# A nanobody against a TfoX N-terminal domain

The target was a TfoX N-terminal domain-containing protein from Pseudomonadota.

Target sequence: MAFDEGLAERLRDEFRERHDIAEKRMFGGLAFMLHGHMCVGIVDDTLVVRVGAERYEEALRRAHARPMDFTGRPLTGFVMVAPPGFESDADLSRWVSRALRFNASLPPK

Starting nanobody, numbered sequentially: QLQLVESGGGLVQAGGSMRLSCAASRNIATHLMGWHRQAPGKQRELVAKILGDSTSYADSVKGRFTISRDNTKNTVYLQMNSLKVEDTAVYYCAALDFESSDQYWGQGTQVTVSS

The predicted pose of the binder on its target:
Amino acid sequence: MAFDEGLAERLRDEFRERHDIAEKRMFGGLAFMLHGHMCVGIVDDTLVVRVGAERYEEALRRAHARPMDFTGRPLTGFVMVAPPGFESDADLSRWVSRALRFNASLPPK
Amino acid sequence: QLQLVESGGGLVQAGGSMRLSCAASRNIATHLMGWHRQAPGKQRELVAKILGDSTSYADSVKGRFTISRDNTKNTVYLQMNSLKVEDTAVYYCAALDFESSDQYWGQGTQVTVSS
């Protein structure tokens, strides 16, 4: 109800070889945390991807990607991806890779 | 620290309407906001949520409840119409800060729907 369970399983599969991912249930969604930082998440059927400021504009040019825009004030570095944008496992993997790349630039918490 | 305070609950007859308010202690424009409820002996369930202009609702309340926000007052509302006895619960406001992944909860407001 709060988030697409199928997408959650697909993300678990993406992280199957990792031991440093923690799931954090949020009201209305699910977050996959890496070293204390949000990496990717799910709200309803939408993928939330933290790509960071450096690669933000490139990520927004991808099909089905949009800003996390709250009343005209986007949260820079966060991209929302509609289901067609991660329909294939290859597309999902590419989004996950963008998030992992950004997370690698952050000091662990 | 974000504080959330619910108000507007009380007793209402079945078929009636009620509006709940959730006042936030600071700006919530970039938060996922939601309403949950917990009936006696039941698990807490998400009722409605709002992220930007996007809203979604539990099936049990679709068409009857409306979530909205007023960012100038840092307040989220739940308009509840066509109330049923089974809507009786404590209603909680919640906020999620995406950047920190921190969640905040209010203390709850009781809604009682009498037949």

All structures and outcomes here were computed from models of the interface, and none was measured.

## CDR2 and CDR3 against the target's loops

The first mutant, G52D, replaced a CDR2 glycine that only grazed target Asp69 and Phe70. It was predicted to weaken binding relative to the starting nanobody, which remained the baseline. No reliable pose emerged, but a carboxylate beside target Asp69 would plausibly be repelled.

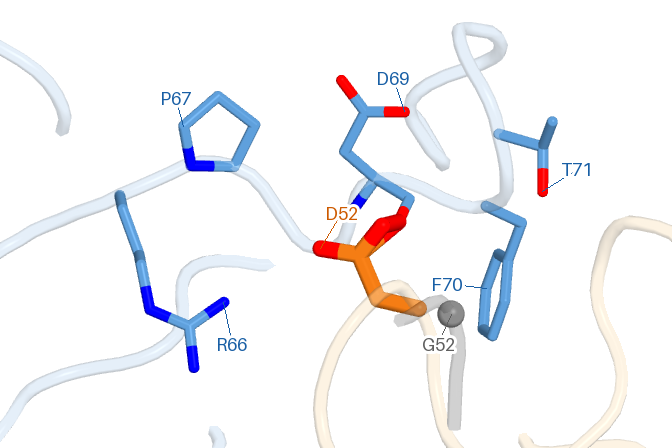
G52D near target Asp69, Phe70 and Thr71, with the old side chain gray, the new one orange and target residues blue. Dashes in these pictures mark polar contacts in a single prediction; a bond that most other predictions lack is treated as absent in the text.

G34V/S101G/Q103V altered CDR1 and CDR3 together. Gly34 had brushed target Phe27, while Ser101 lay against target Met33 and hydrogen-bonded through its backbone to target Lys24. Gln103 had touched target Met26 and bonded to the Phe27 backbone. Predicted affinity was far lower, and the complex could not be modelled with confidence. Crowding at 34 or lost CDR3 contacts could each have been responsible.

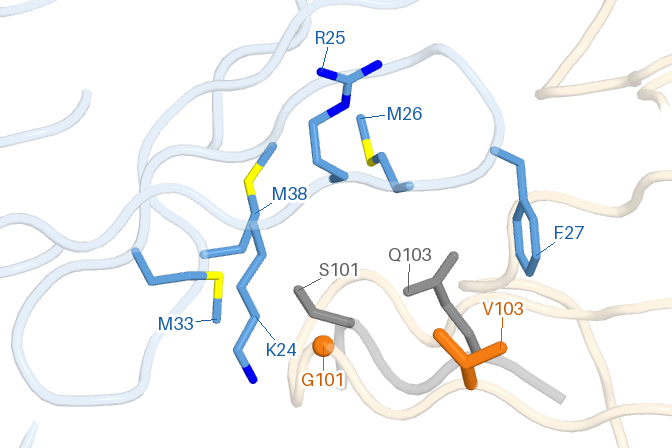
Q103V and S101G beside target Lys24, Met26, Phe27 and Met33.

Q103F changed that glutamine alone, giving up the amide that bonded to the target's Phe27 backbone. This mutant greatly outperformed the start in silico and became the baseline. The new ring lay against target Lys24, Met26 and Met33, where flexible methionines and the lysine's aliphatic stem probably suited an aromatic group better than an amide. Nanobody His36 and Lys49 also gained hydrogen bonds to the target's Phe27 backbone, and nanobody Leu46 packed against that residue, although a few other contacts were lost.

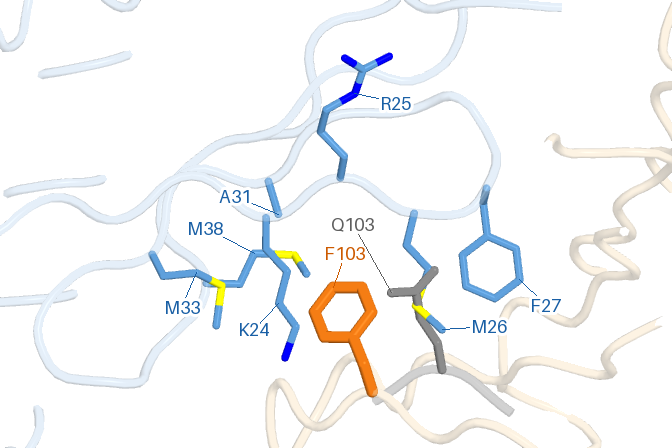
Q103F among target Lys24, Met26, Phe27 and Met33.

S101Y replaced a serine that now rested on target His37 and Met38 and hydrogen-bonded to the Met38 backbone. The mutation was expected to reduce affinity and was dropped. Tyrosine reached target Met38 and Phe78 but lost the backbone bond, suggesting that extra nonpolar contact did not make up for a well-placed small hydroxyl.

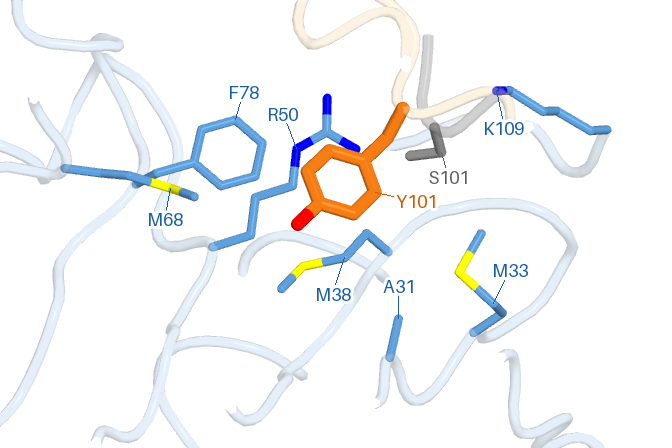
S101Y with target Met38, Arg50 and Phe78.

In D97E/E99R, both in CDR3, Asp97 had no persistent partner, while Glu99 touched target Leu75 and bonded through its backbone to target Arg50. Predicted affinity was essentially unchanged, and the baseline stood. Arg99 lost the leucine contact but kept the bond to target Arg50. A main-chain interaction can survive a charge reversal, which may explain the tolerance.

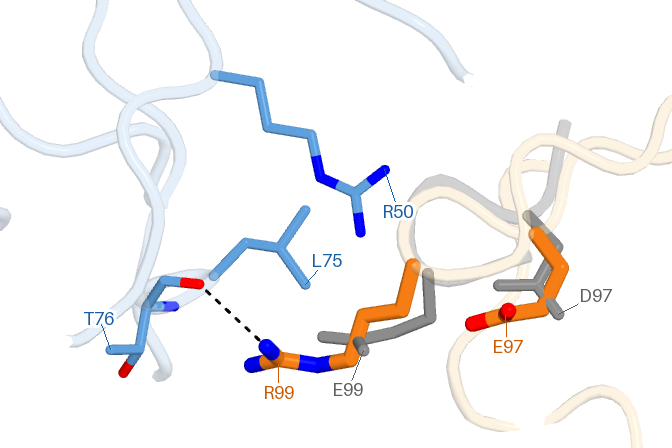
E99R and D97E with target Arg50, Leu75 and Thr76.

## CDR1 and the surface around target Phe27

G34I/Y57V/Y104F changed residues with little direct contact: Gly34 skimmed target Phe27, Tyr104 in CDR3 skimmed target Met26, and Tyr57 in CDR2 had no stable partner. The mutant underperformed badly in silico and gave no dependable pose. Isoleucine may have taken space needed by target Phe27, though the tyrosine mutations could also have contributed.

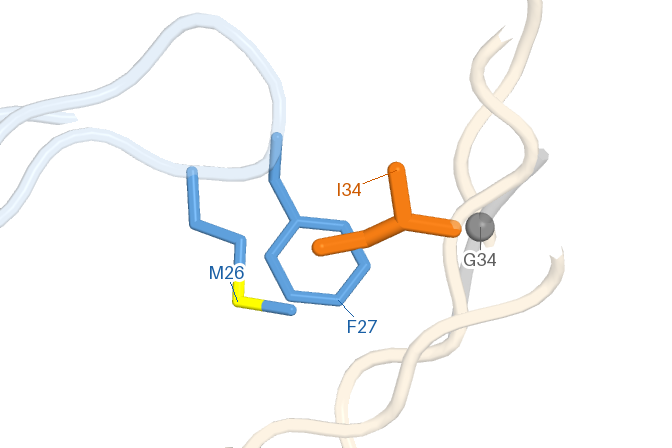
G34I laid onto the baseline pose, beside target Met26 and Phe27.

L32F/F103R replaced CDR1 Leu32, which lay against target Phe27, and Phe103, which covered target Lys24, Met26 and Met33. The pair was predicted to weaken binding sharply. With no trustworthy pose, the cause remained open: arginine would bring positive charge to a greasy patch beside a lysine, and a ring at 32 might crowd target Phe27.

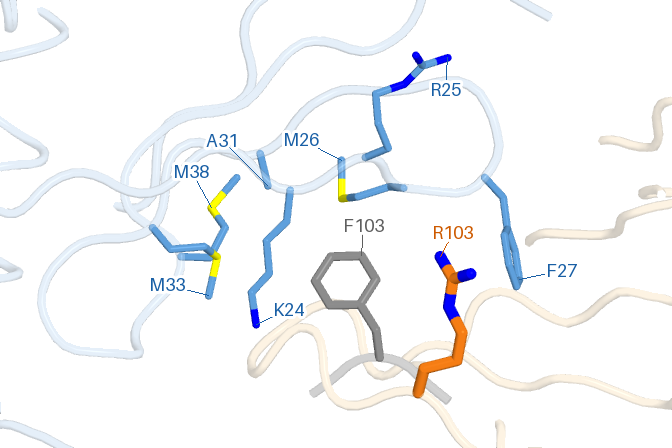
F103R with target Lys24, Met26 and Met33.

L32N exchanged only the leucine touching target Phe27, for a polar residue of similar size. Predicted affinity was much lower, and the nanobody could not be placed reliably. The target's ring probably needed a nonpolar neighbor of the right shape, and an amide is costly to bury without hydrogen-bond partners.

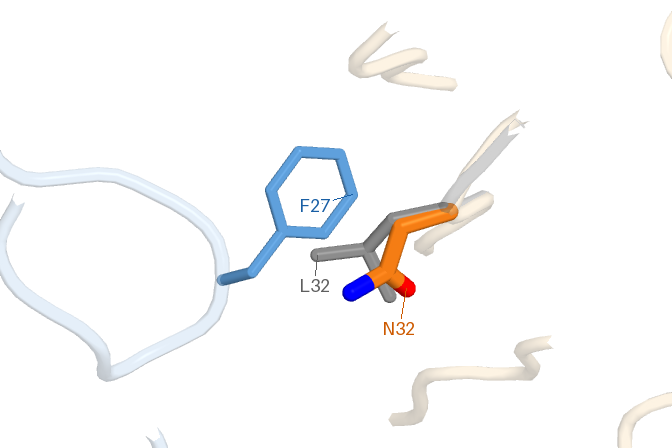
L32N superimposed on the baseline pose, next to target Phe27.

H31F/D97E/E99R combined the earlier CDR3 pair with a mutation of CDR1 His31, which lightly touched target Phe70. As before, Asp97 had no regular partner and Glu99 met target Arg50 and Leu75. The combination was predicted to strengthen binding, and all three mutations entered the baseline. Because the pair alone had been neutral, H31F appeared to make the difference, at least in this background. Yet Phe31 made no lasting target contact, so its effect was presumably indirect. Elsewhere, nanobody Ser54 gained contact with target Thr71.

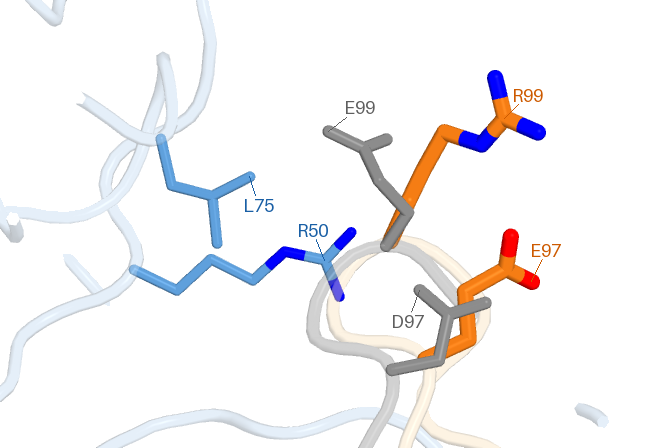
E99R and D97E near target Arg50 and Leu75.

## The CDR3 aromatics and position 34

E97D/R99Q/F103Q involved Glu97, which had no consistent contact, Arg99, whose backbone bonded to target Arg50, and Phe103, now spanning target Lys24, Met26, Met33 and Met38. It was expected to reduce affinity greatly. The pose shifted, with Gln99 against target Leu75 and Phe78 and Gln103 back on target Met26 and the Phe27 backbone. Nanobody His36 lost its bond to that backbone. Given the earlier effect of Q103F alone, removing the ring was the likeliest cause.

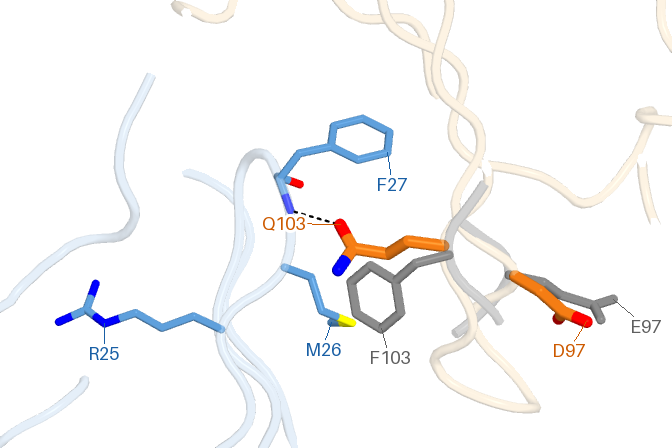
F103Q and E97D near target Arg25, Met26 and Phe27, with the baseline nanobody laid onto the new pose.

G34V/S54Q/F98Y touched all three CDRs. Gly34 had grazed target Phe27, Ser54 had rested on target Thr71, and Phe98 had nestled among target Met38, Met68, Phe70, Leu75 and Phe78. Predicted affinity fell steeply. The nanobody adopted a different pose, in which Tyr98 hydrogen-bonded to target Arg73 and neither Val34 nor Gln54 held a contact. A hydroxyl in that hydrophobic pocket or added bulk at 34 could have displaced it.

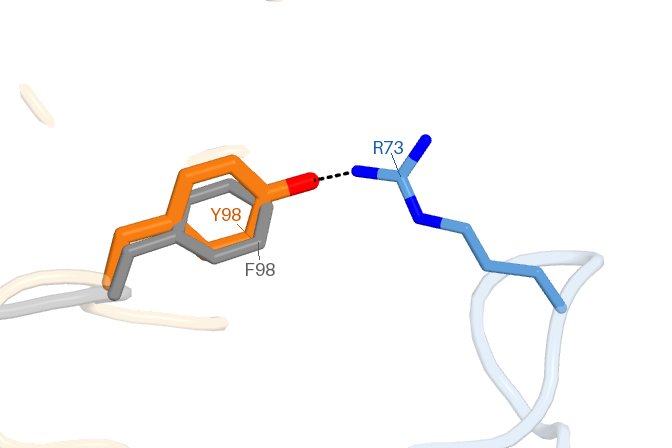
F98Y and target Arg73, with the baseline nanobody overlaid on the new pose.

G34E changed just the glycine at the edge of target Phe27. It underperformed the baseline by a wide margin in silico. The nanobody again docked differently, leaving Glu34 near the like charge of target Asp20. Since the mutants carrying valine or isoleucine here had also fared poorly, the simplest reading was that the original pose left little room for a side chain.

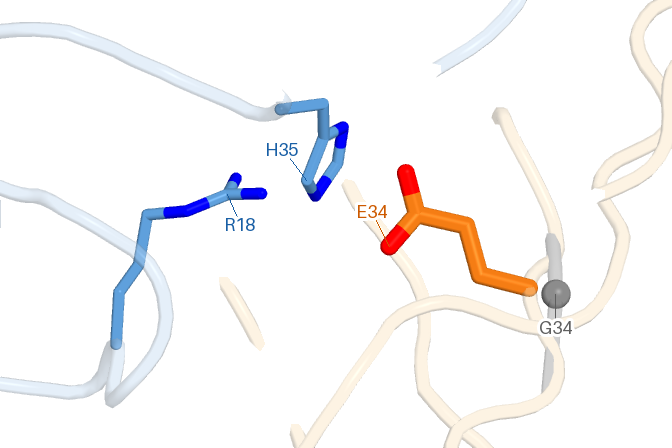
G34E with target Arg18 and His35, the baseline nanobody laid onto the new pose.

## Around target Phe70 and Phe27

S54R put a long, basic side chain in place of the CDR2 serine touching target Thr71. Predicted affinity stayed about level, so the baseline was retained. Arg54 formed a salt bridge with target Asp69 and lay along target Phe70 and Thr71. The cost of desolvating and ordering an arginine may have offset those contacts.

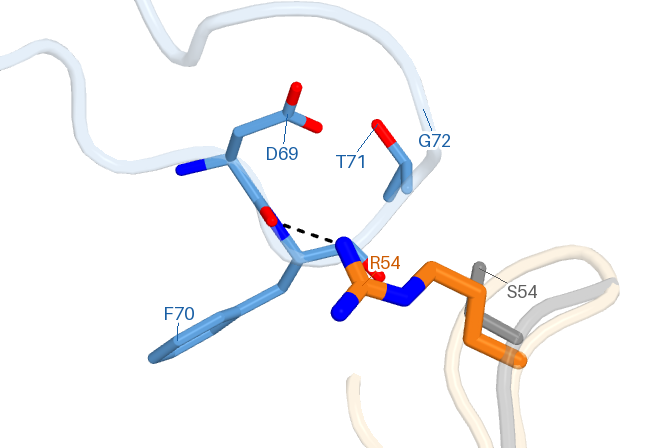
S54R beside target Asp69, Phe70 and Thr71.

L32V/A94F/L96W remodelled the nanobody's cradle for target Phe27. All three original residues touched it, and Ala94 also met target Met26. The mutant was predicted to weaken binding severely, and no convincing pose was found. Large rings at CDR3 positions 94 and 96 probably overfilled the cradle, although shortening Leu32 may have mattered too.

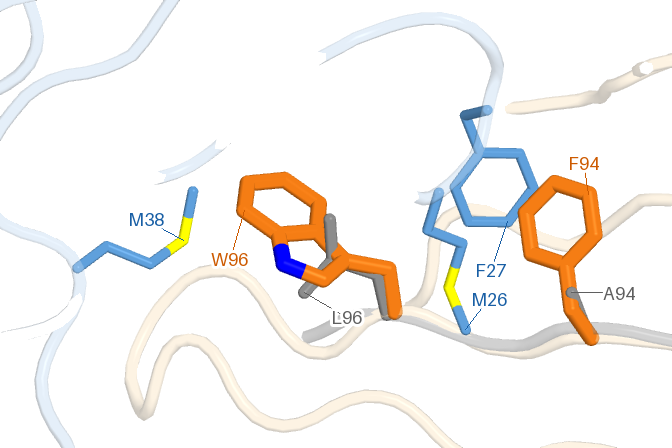
L96W and A94F laid onto the baseline pose, with target Met26, Phe27 and Met38.

F98R replaced the CDR3 ring enclosed by target Met38, Met68, Phe70, Leu75 and Phe78. The computed result was a large drop in affinity. The pose was uncertain, but burying a charged guanidinium among those nonpolar side chains would be expected to cost a great deal.

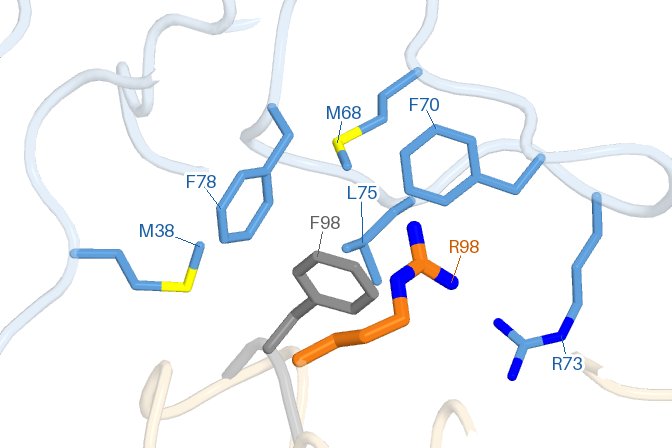
F98R placed on the baseline pose, among target Met38, Met68, Phe70, Leu75 and Phe78.

## The rim of the interface

T30K/S54R changed CDR1 Thr30, which by now had no regular target contact, along with the serine on target Thr71. The pair was expected to enhance affinity and became the baseline. Arg54 lay against target Phe70 and Thr71 and hydrogen-bonded to the Asp69 backbone, whereas Lys30 found no stable partner. S54R alone had been neutral, so T30K seemed to contribute, by itself or together with the arginine. The contacts did not reveal how.

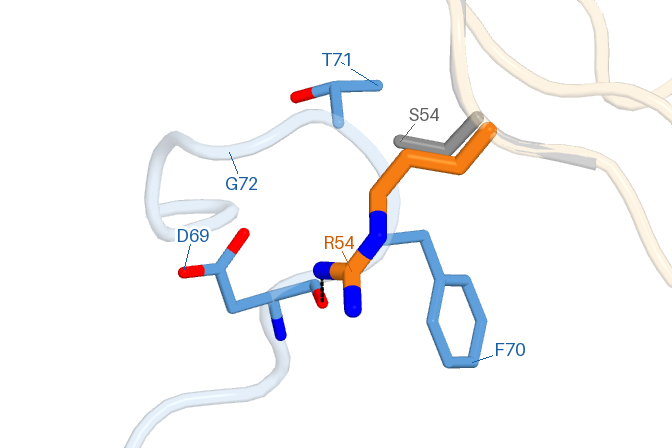
S54R along the target loop from Asp69 to Gly72.

S101Y was tried in this new background, where the serine touched target His37 and Met38 and hydrogen-bonded to the Met38 backbone, to target Arg50 and, through its own backbone, to target Lys109. Predicted affinity was far lower, and the serine stayed. Tyr101 contacted target Met38, Met68 and Phe78 but made none of those bonds, and nanobody Phe98 lost touch with both methionines. The tyrosine apparently competed for Phe98's pocket while removing a richer polar network than before.

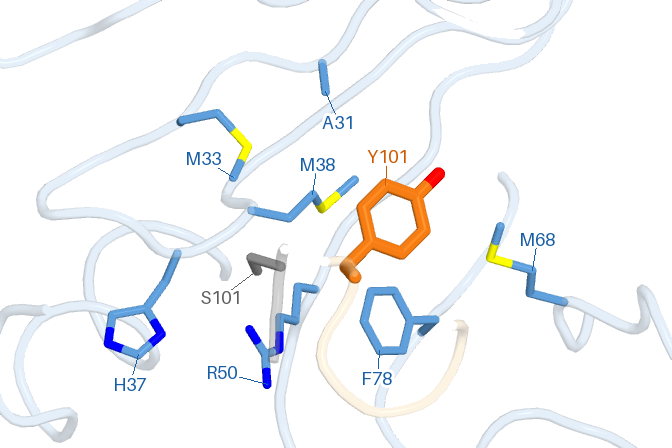
S101Y among target His37, Met38, Arg50, Met68 and Phe78.

## The interface as a whole

The best design carried T30K/H31F/S54R/D97E/E99R/Q103F. Its interface was modelled with confidence, and its predicted affinity was far higher than that of the starting nanobody.

Final sequence: QLQLVESGGGLVQAGGSMRLSCAASRNIAKFLMGWHRQAPGKQRELVAKILGDRTSYADSVKGRFTISRDNTKNTVYLQMNSLKVEDTAVYYCAALEFRSSDFYWGQGTQVTVSS

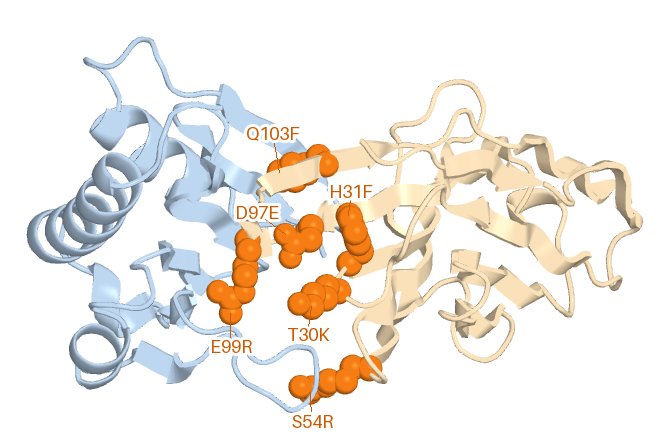
The final complex, with the target pale blue, the nanobody pale orange and side chains that differ from the start as orange spheres.

The predictions favored a binder built around three hydrophobic sites. Target Phe27 sat among nanobody Leu32, His36, Leu46, Lys49, Ala94 and Leu96, with His36 bonding to its backbone and Gly34 apparently leaving it room. Nanobody Phe98 filled the pocket formed by target Met38, Met68, Phe70, Leu75 and Phe78. Phenylalanine at 103 covered the target's Lys24, Met26, Met33 and Met38, and gave the clearest predicted gain from a single mutation.

Around these sites, the models preferred a small hydrogen-bonding serine at 101 and accepted either charge at 99, where the backbone bonded to target Arg50. Arginine at 54 fitted along target Asp69 to Thr71, but a predicted gain appeared only alongside Lys30, which, like Phe31, seemed to act without direct contact. The predictions argued against larger residues at 34, a polar residue at 32, aspartate at 52, arginine at 98 and tyrosine at 101. Less certainly, because those mutations came in groups, they also disfavored bulky rings at 94 and 96 and positive charge at 103.